Engineer: The target is a ChrR-like cupin domain-containing protein from Bacillales.

Target sequence: METENKHKLIKWEEMNWEPGIYENTEMSYLYEDEQGRLCFLVKLHPGSFIPMHDHPRREFAYLIKGDLILNENEVMKEGDFLTAGLAESHDVRTENGALLYVFIDYHVIRQRIVEIETTS

Starting minibinder: SRREEEYRRAEERFRRRLLEFFPPYREALKEIAREYRRRFGPGPISYEAFEALMAKVLSERGLLRLFYDLMTSPAGFEVVLEVLEEFEAED

Co-folded model of the target and the binder:
């Protein structure tokens, strides 16, 4: 008996878009699991602004479309890759809109180990 | 300044949206606080230990998007602290 194939394909036209927490943004959540892996798309409409924020876990981002301005002076263009972790804060602005892919691994299993050690 | 006002408006909207659209999130955080008490007993709640427990519980419940929302901004952190203060007053 062969194991059932559990791969997932999400077609662009079937993606669900929800209002994001920041004004003029939308989110499409693609995947998450109990090990702490999370990936999603962010659609930033023209004029979007995401204020300064930190990254408690390393975030990996790929700019699919458009452009972003980071910290007032650094331009991230279509096709660029960005990664940010703890104490690597930035704000984000776009004049023309952008589509961003984001992946984060929260390492929940590793945090369980650390949690046990800090409470002993 | 104009930049300070932009920050203030963005954070205020983030906080309002988090509090208005996610009432179940407050209950989820209180459930996690109760689980913290069961594991670690009475005494002040350690934020680092609580954060680790949040990540574990929320990922198990398919709510890792909530964890992301709470951890990416100062307003999210303030919401967690408010819930913990509320829980401790009731506890």
């Amino acid at each position: 008996m062969e194991t059932e194939n559990k791969h997932k394909l999400i077609k662009w036209e079937e993606m669900n878009w929800e209002p994001g927490i920041y004004e003029n943004t939308e989110m499409s959540y693609l995947y998450e699991d109990e090990q702490g892996r999370l990936c999603f798309l962010v659609k930033l409409h023209p004029g979007s602004f995401i204020p300064m924020h930190d990254h408690p876990r390393r975030e990996f981002a790929y700019l699919i479309k458009g452009d972003l301005i980071l910290n007032e002076n650094e331009v991230m263009k279509e096709g660029d890759f960005l990664t940010a972790g703890l104490a690597e804060s930035h704000d984000v602005r776009t004049e023309n809109g952008a589509l961003l892919y984001v992946f984060i691994d929260y390492h929940v299993i590793r945090q369980r180990i650390v949690e046990i050690e800090t409470t002993s | 300044s104009r930049r300070e006002e932009e920050y203030r408006r963005a954070e205020e909207r983030f906080r309002r949206r988090l509090l208005e659209f996610f009432p179940p999130y407050r209950e989820a955080l209180k459930e996690i606080a109760r689980e913290y008490r069961r594991r670690f007993g009475p005494g002040p709640i350690s934020y680092e230990a609580f954060e680790a427990l949040m990540a574990k519980v929320l990922s198990e419940r398919g709510l890792l998007r909530l964890f992301y929302d709470l951890m990416t901004s100062p307003a999210g952190f303030e919401v967690v602290l408010e819930v913990l203060e509320e829980f401790e007053a009731e506890d």

Analyst: Every structure and every effect on binding discussed here is computed, not measured.

Engineer: The first trial replaces the binder's R with L at position 17. What happens?

Analyst: R to L is predicted to impair binding, so the starting design remains the incumbent. R17, in helix 1, lies against target I21 and hydrogen-bonds to the backbone of target G20. Leucine keeps the nonpolar contact but cannot make that bond, which probably contributes to the loss.

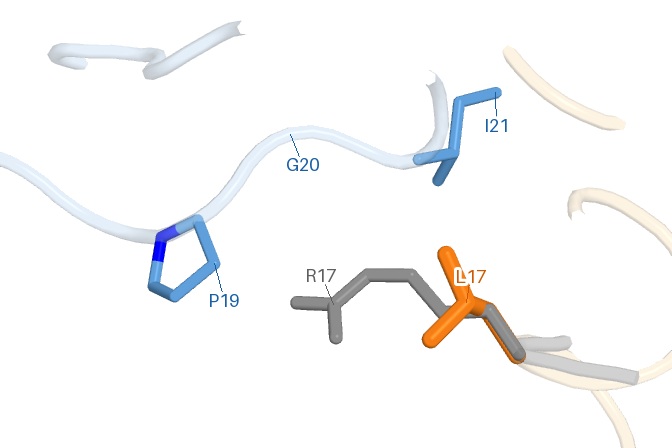
R to L at position 17, with the old side chain in gray, the new in orange, and target P19, G20 and I21 in blue. In every panel, a dashed line is a polar contact in that particular model; the discussion ignores those that don't recur across predictions.

Engineer: What about S to A at position 59?

Analyst: That is expected to enhance affinity, and it becomes the incumbent. In helix 3, serine touches target E34, while alanine touches both E34 and V108. Binder K56 also meets target V108, so a snugger fit around that valine may be the benefit.

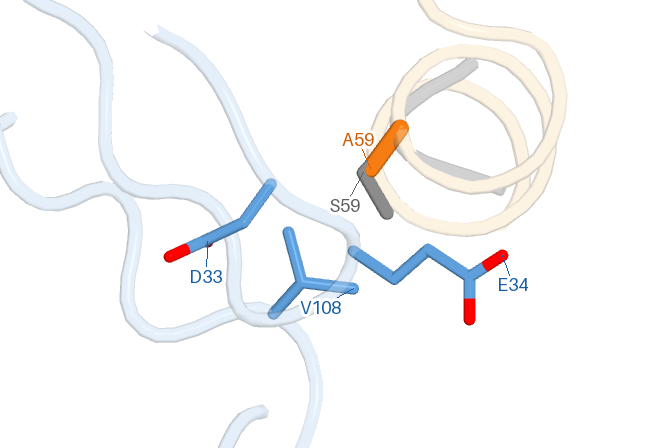
S to A at position 59, beside target D33, E34 and V108.

Engineer: And E to V at position 11?

Analyst: Predicted binding is about the same, so E11 stays. This helix 1 glutamate only grazes target P51 and M52. Valine settles against P51, but binder contacts with target I116 and E117 disappear, perhaps offsetting that gain.

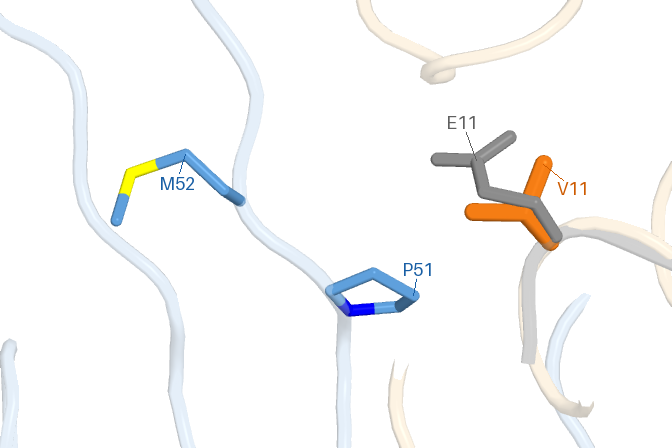
E to V at position 11, near target P51 and M52.

Engineer: How does R to N at position 13 fare with A to H at position 59?

Analyst: The pair is less likely to bind, by the model, and is dropped. In helix 1, N13 still touches target E23 but lacks arginine's salt bridge to it. H59 hydrogen-bonds to the backbone of target E34 while giving up alanine's contact with V108. Either loss could matter, and this trial cannot separate them.

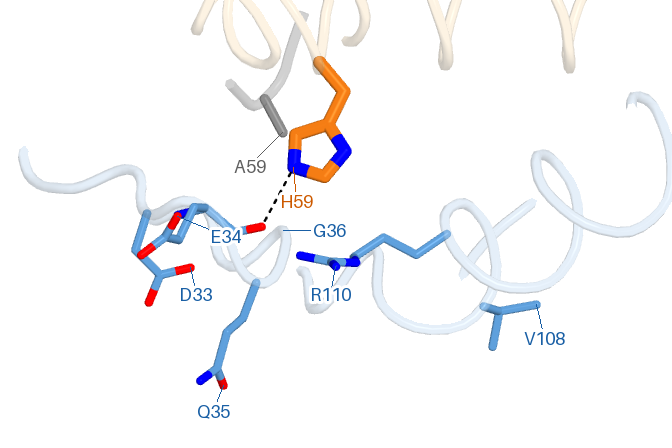
A to H at position 59, with target residues including E34 and V108.

Engineer: What of F to Y at position 22 with M to S at position 71?

Analyst: This design is predicted to bind more tightly, and both replacements carry forward. Binder Y22, in a loop, brushes target Y29, where phenylalanine has no lasting contact. In helix 4, methionine rests on target P56, whereas serine only skims P56 and Y106. Elsewhere, binder F21 gains contact with target P19 and G20, and the backbones of binder T72 and target D54 form a hydrogen bond. The smaller serine may allow that approach, but neither replacement can be credited alone.

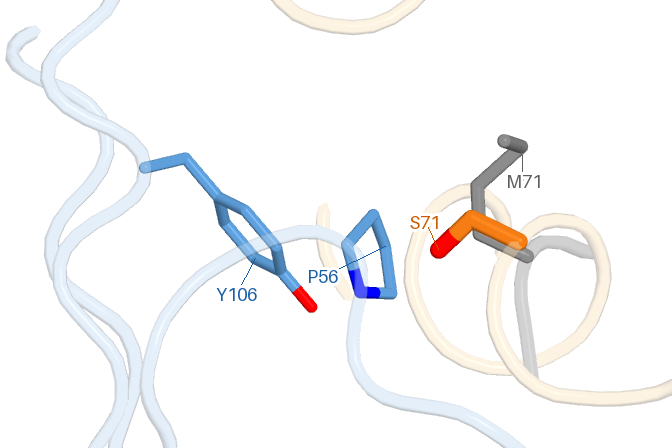
M to S at position 71, near target P56 and Y106.

Engineer: What does Y to E at position 7 do?

Analyst: Expected affinity hardly moves, and the incumbent stands. Y7, in helix 1, lies against target F49, P51 and M52, with hydrogen bonds to D91 and the M52 backbone. Glutamate keeps only the F49 and P51 contacts and puts a negative charge near acidic D91. The contacts do not explain why this is tolerated.

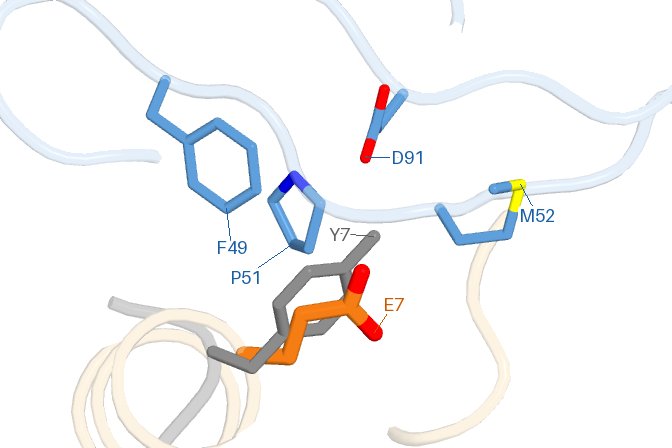
Y to E at position 7, among target F49, P51, M52 and D91.

Engineer: Take R to Y at position 17 together with R to M at position 65.

Analyst: They are predicted to impair binding severely, and neither is kept. The incumbent's R17 hydrogen-bonds to the target backbone at G20 and Y22, while tyrosine bonds at P19 instead. In helix 4, R65 forms a salt bridge with target E18 and touches Y29. Uncharged methionine shifts to target M27, L38 and F40. The new contacts apparently fail to replace the old, though each position's share is unknown.

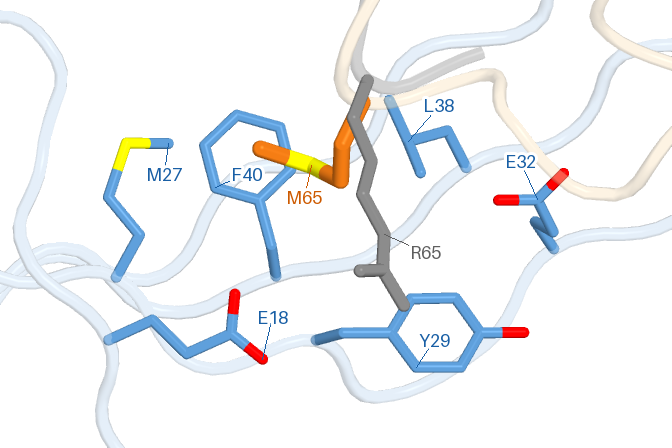
R to M at position 65, with target E18, M27, Y29, E32, L38 and F40.

Engineer: And T to Q at position 72?

Analyst: That design is predicted to bind far more weakly, so T72 stays. Glutamine reaches from helix 4 to target Y22, but the backbone bond to target D54 is gone, and binder F21 leaves target P19, G20 and I21. The longer side chain may change how the helix sits, which would let it disrupt a bond between backbones.

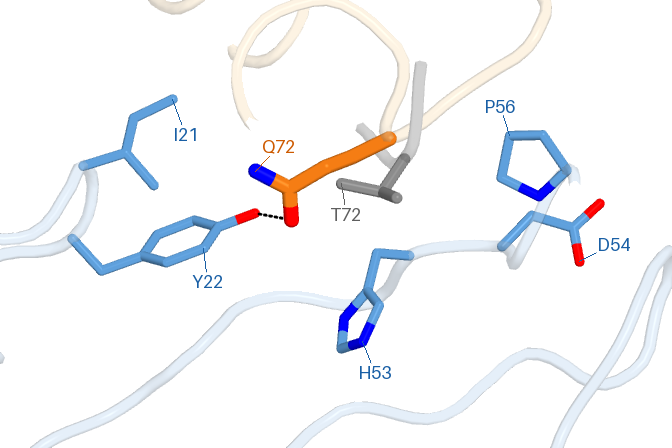
T to Q at position 72, with target residues including Y22 and D54.

Engineer: How about R to N at position 3?

Analyst: By the model, it is about as likely to bind, and it is not adopted. R3, early in helix 1, makes salt bridges with target E72 and D91. Asparagine hydrogen-bonds to target E72 and R93, suggesting that neutral polar contacts can serve here too.

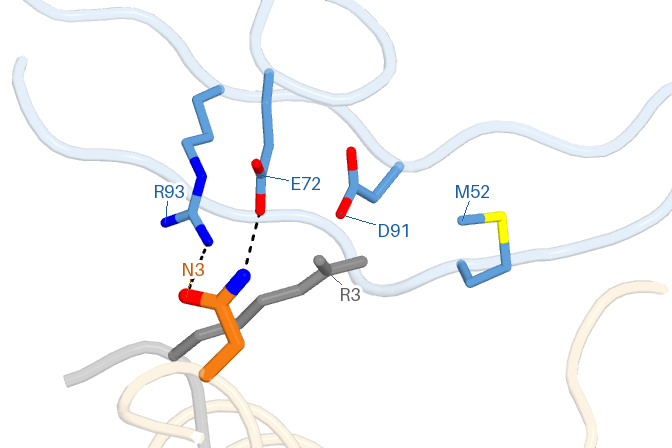
R to N at position 3, near target M52, E72, D91 and R93.

Engineer: What follows from F to G at the binder's position 40?

Analyst: It is expected to reduce affinity greatly, so the phenylalanine stays. Its ring extends from helix 2 onto target I113, while glycine makes no stable contact. Binder F21 also loses target G20 and I21. Removing the ring sacrifices nonpolar contact, and flexible glycine may loosen the helix as well.

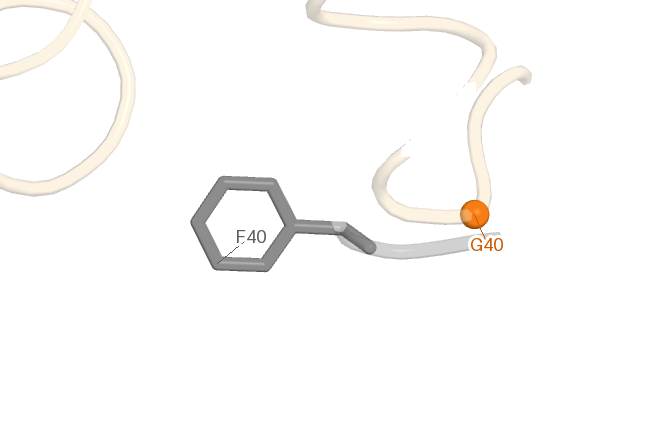
F to G at position 40, with the old binder overlaid on the new pose and no target residue near enough to draw.

Engineer: And A to T at position 52?

Analyst: Predicted binding is essentially unchanged, and A52 remains. From helix 3, alanine just reaches target Q111 and I113. The larger threonine makes fuller contact with I113, with no evident benefit.

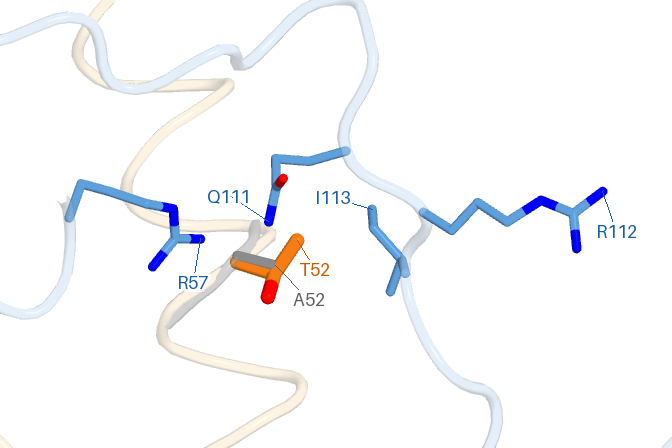
A to T at position 52, beside target R57, Q111, R112 and I113.

Engineer: What about L to G at position 18?

Analyst: That variant is much less likely to bind, by the model, and is set aside. L18, in helix 1, makes a hydrophobic contact with target I21. Glycine loses it, and binder F21 comes away from target P19, G20 and I21. Leucine seems to help seat this end of the helix on the target loop.

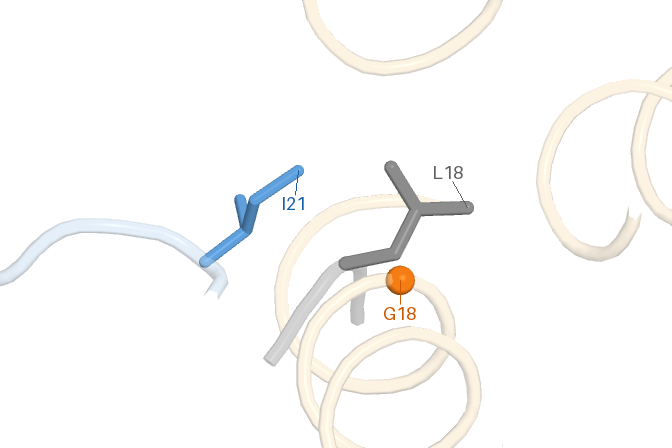
L to G at position 18, next to target I21.

Engineer: How does R to K at position 17 do alongside D to I at position 69?

Analyst: Together they are expected to reduce affinity, so the incumbent holds. Lysine retains the charge and the contact with target I21, but not the bonds to the G20 and Y22 backbone. Position 69, in helix 4, touches target I21 either way. Arginine's branched tip, with several hydrogen-bond donors, may matter more than its charge. That fits the leucine and tyrosine variants too, though I69 could contribute here.

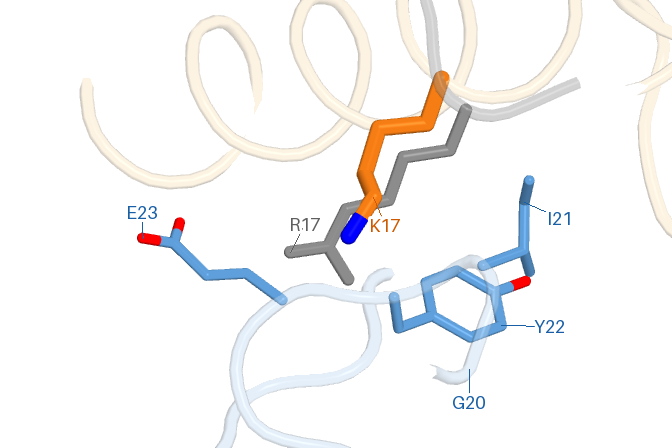
R to K at position 17, along target G20, I21, Y22 and E23.

Engineer: And S to R at position 71?

Analyst: It is predicted to impair binding sharply, so S71 is retained. Arginine leans on target P56, as methionine does in the starting design, while binder F21 loses target P19, G20 and I21. Both long side chains fare worse than serine, suggesting limited room, although only arginine is compared in isolation.

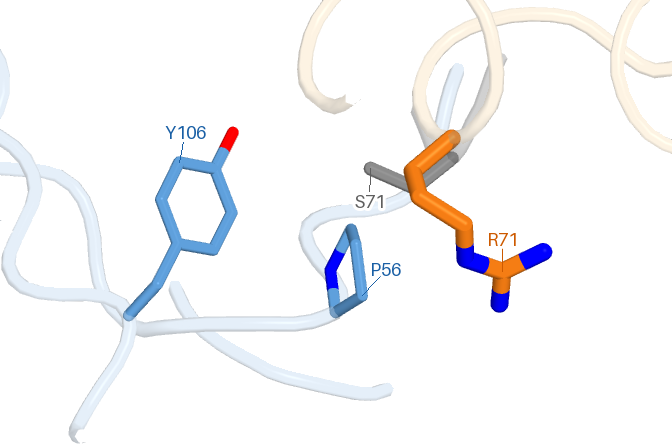
S to R at position 71, near target P56 and Y106.

Engineer: Consider L to A at position 18 with T to Y at position 72.

Analyst: The combination is predicted to bind much more weakly and is dropped. A18 falls short of target I21. Y72 touches target Y22 and I50 but forfeits the backbone bond to D54. Each loss echoes a single replacement at the same position, so both plausibly contribute.

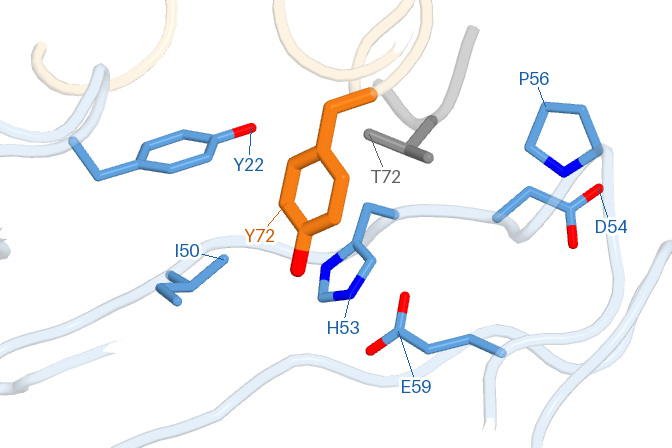
T to Y at position 72, with target residues including Y22, I50 and D54.

Engineer: What does R to T at position 13 do?

Analyst: It is predicted to improve binding and joins the incumbent. R13 forms a salt bridge with target E23, whereas threonine nestles against target Y22. Binder R9 takes over the bridge to E23, so the design may benefit from adding a contact while preserving the charge pair. No such handover appears in the earlier variant with N13.

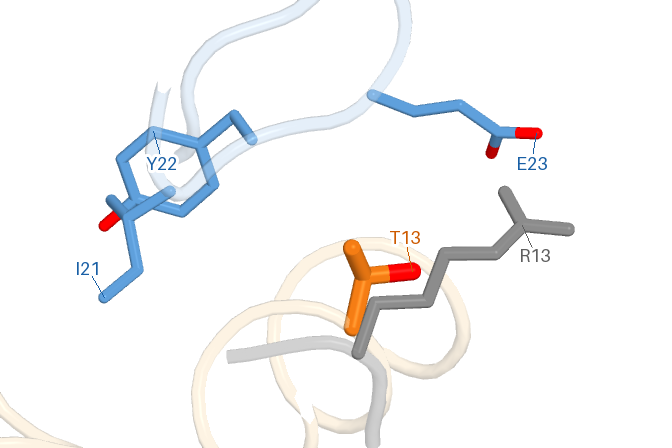
R to T at position 13, beside target I21, Y22 and E23.

Engineer: Which design comes out best overall?

Analyst: The one carrying T13, Y22, A59 and S71. It is predicted to bind far more tightly than the start, with a confidently modelled interface.

Its sequence is: SRREEEYRRAEETFRRRLLEFYPPYREALKEIAREYRRRFGPGPISYEAFEALMAKVLAERGLLRLFYDLSTSPAGFEVVLEVLEEFEAED

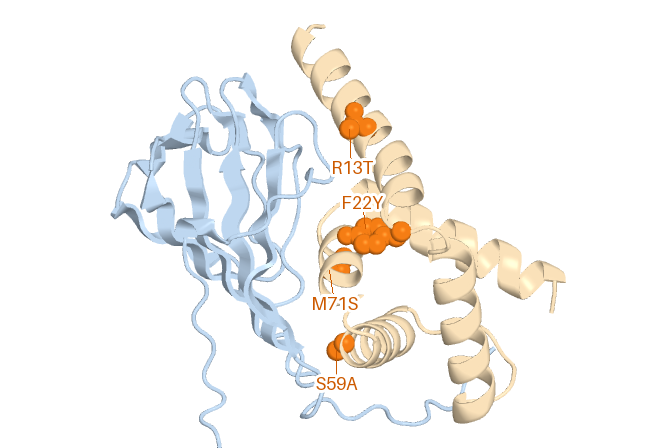
The final complex, with the target in pale blue, the binder in pale orange, and side chains differing from the start as orange spheres.

Engineer: So what does this target want from a binder?

Analyst: The predictions favor a close fit around the target loop from P19 to E23. On the binder, that means arginine at 17 for backbone hydrogen bonds, hydrophobic L18 and F21, and compact T13, with R9 supplying the salt bridge. They also favor the bulky ring of binder F40 against target I113, small residues at 59 and 71, and threonine at 72, whose backbone meets target D54. Binder L64, F67 and Y68 cover a nonpolar patch including target L38 and Y106, but no trial varies them, and R65, paired with target E18, is never changed alone.

Binder positions 3, 7, 11 and 52 each tolerate the one replacement tried. The predictions argue against glycine at 18 or 40, long or bulky side chains at 71 or 72, and giving up R17. Several such variants gain contacts yet lose predicted affinity, often as binder F21 slips off the target loop.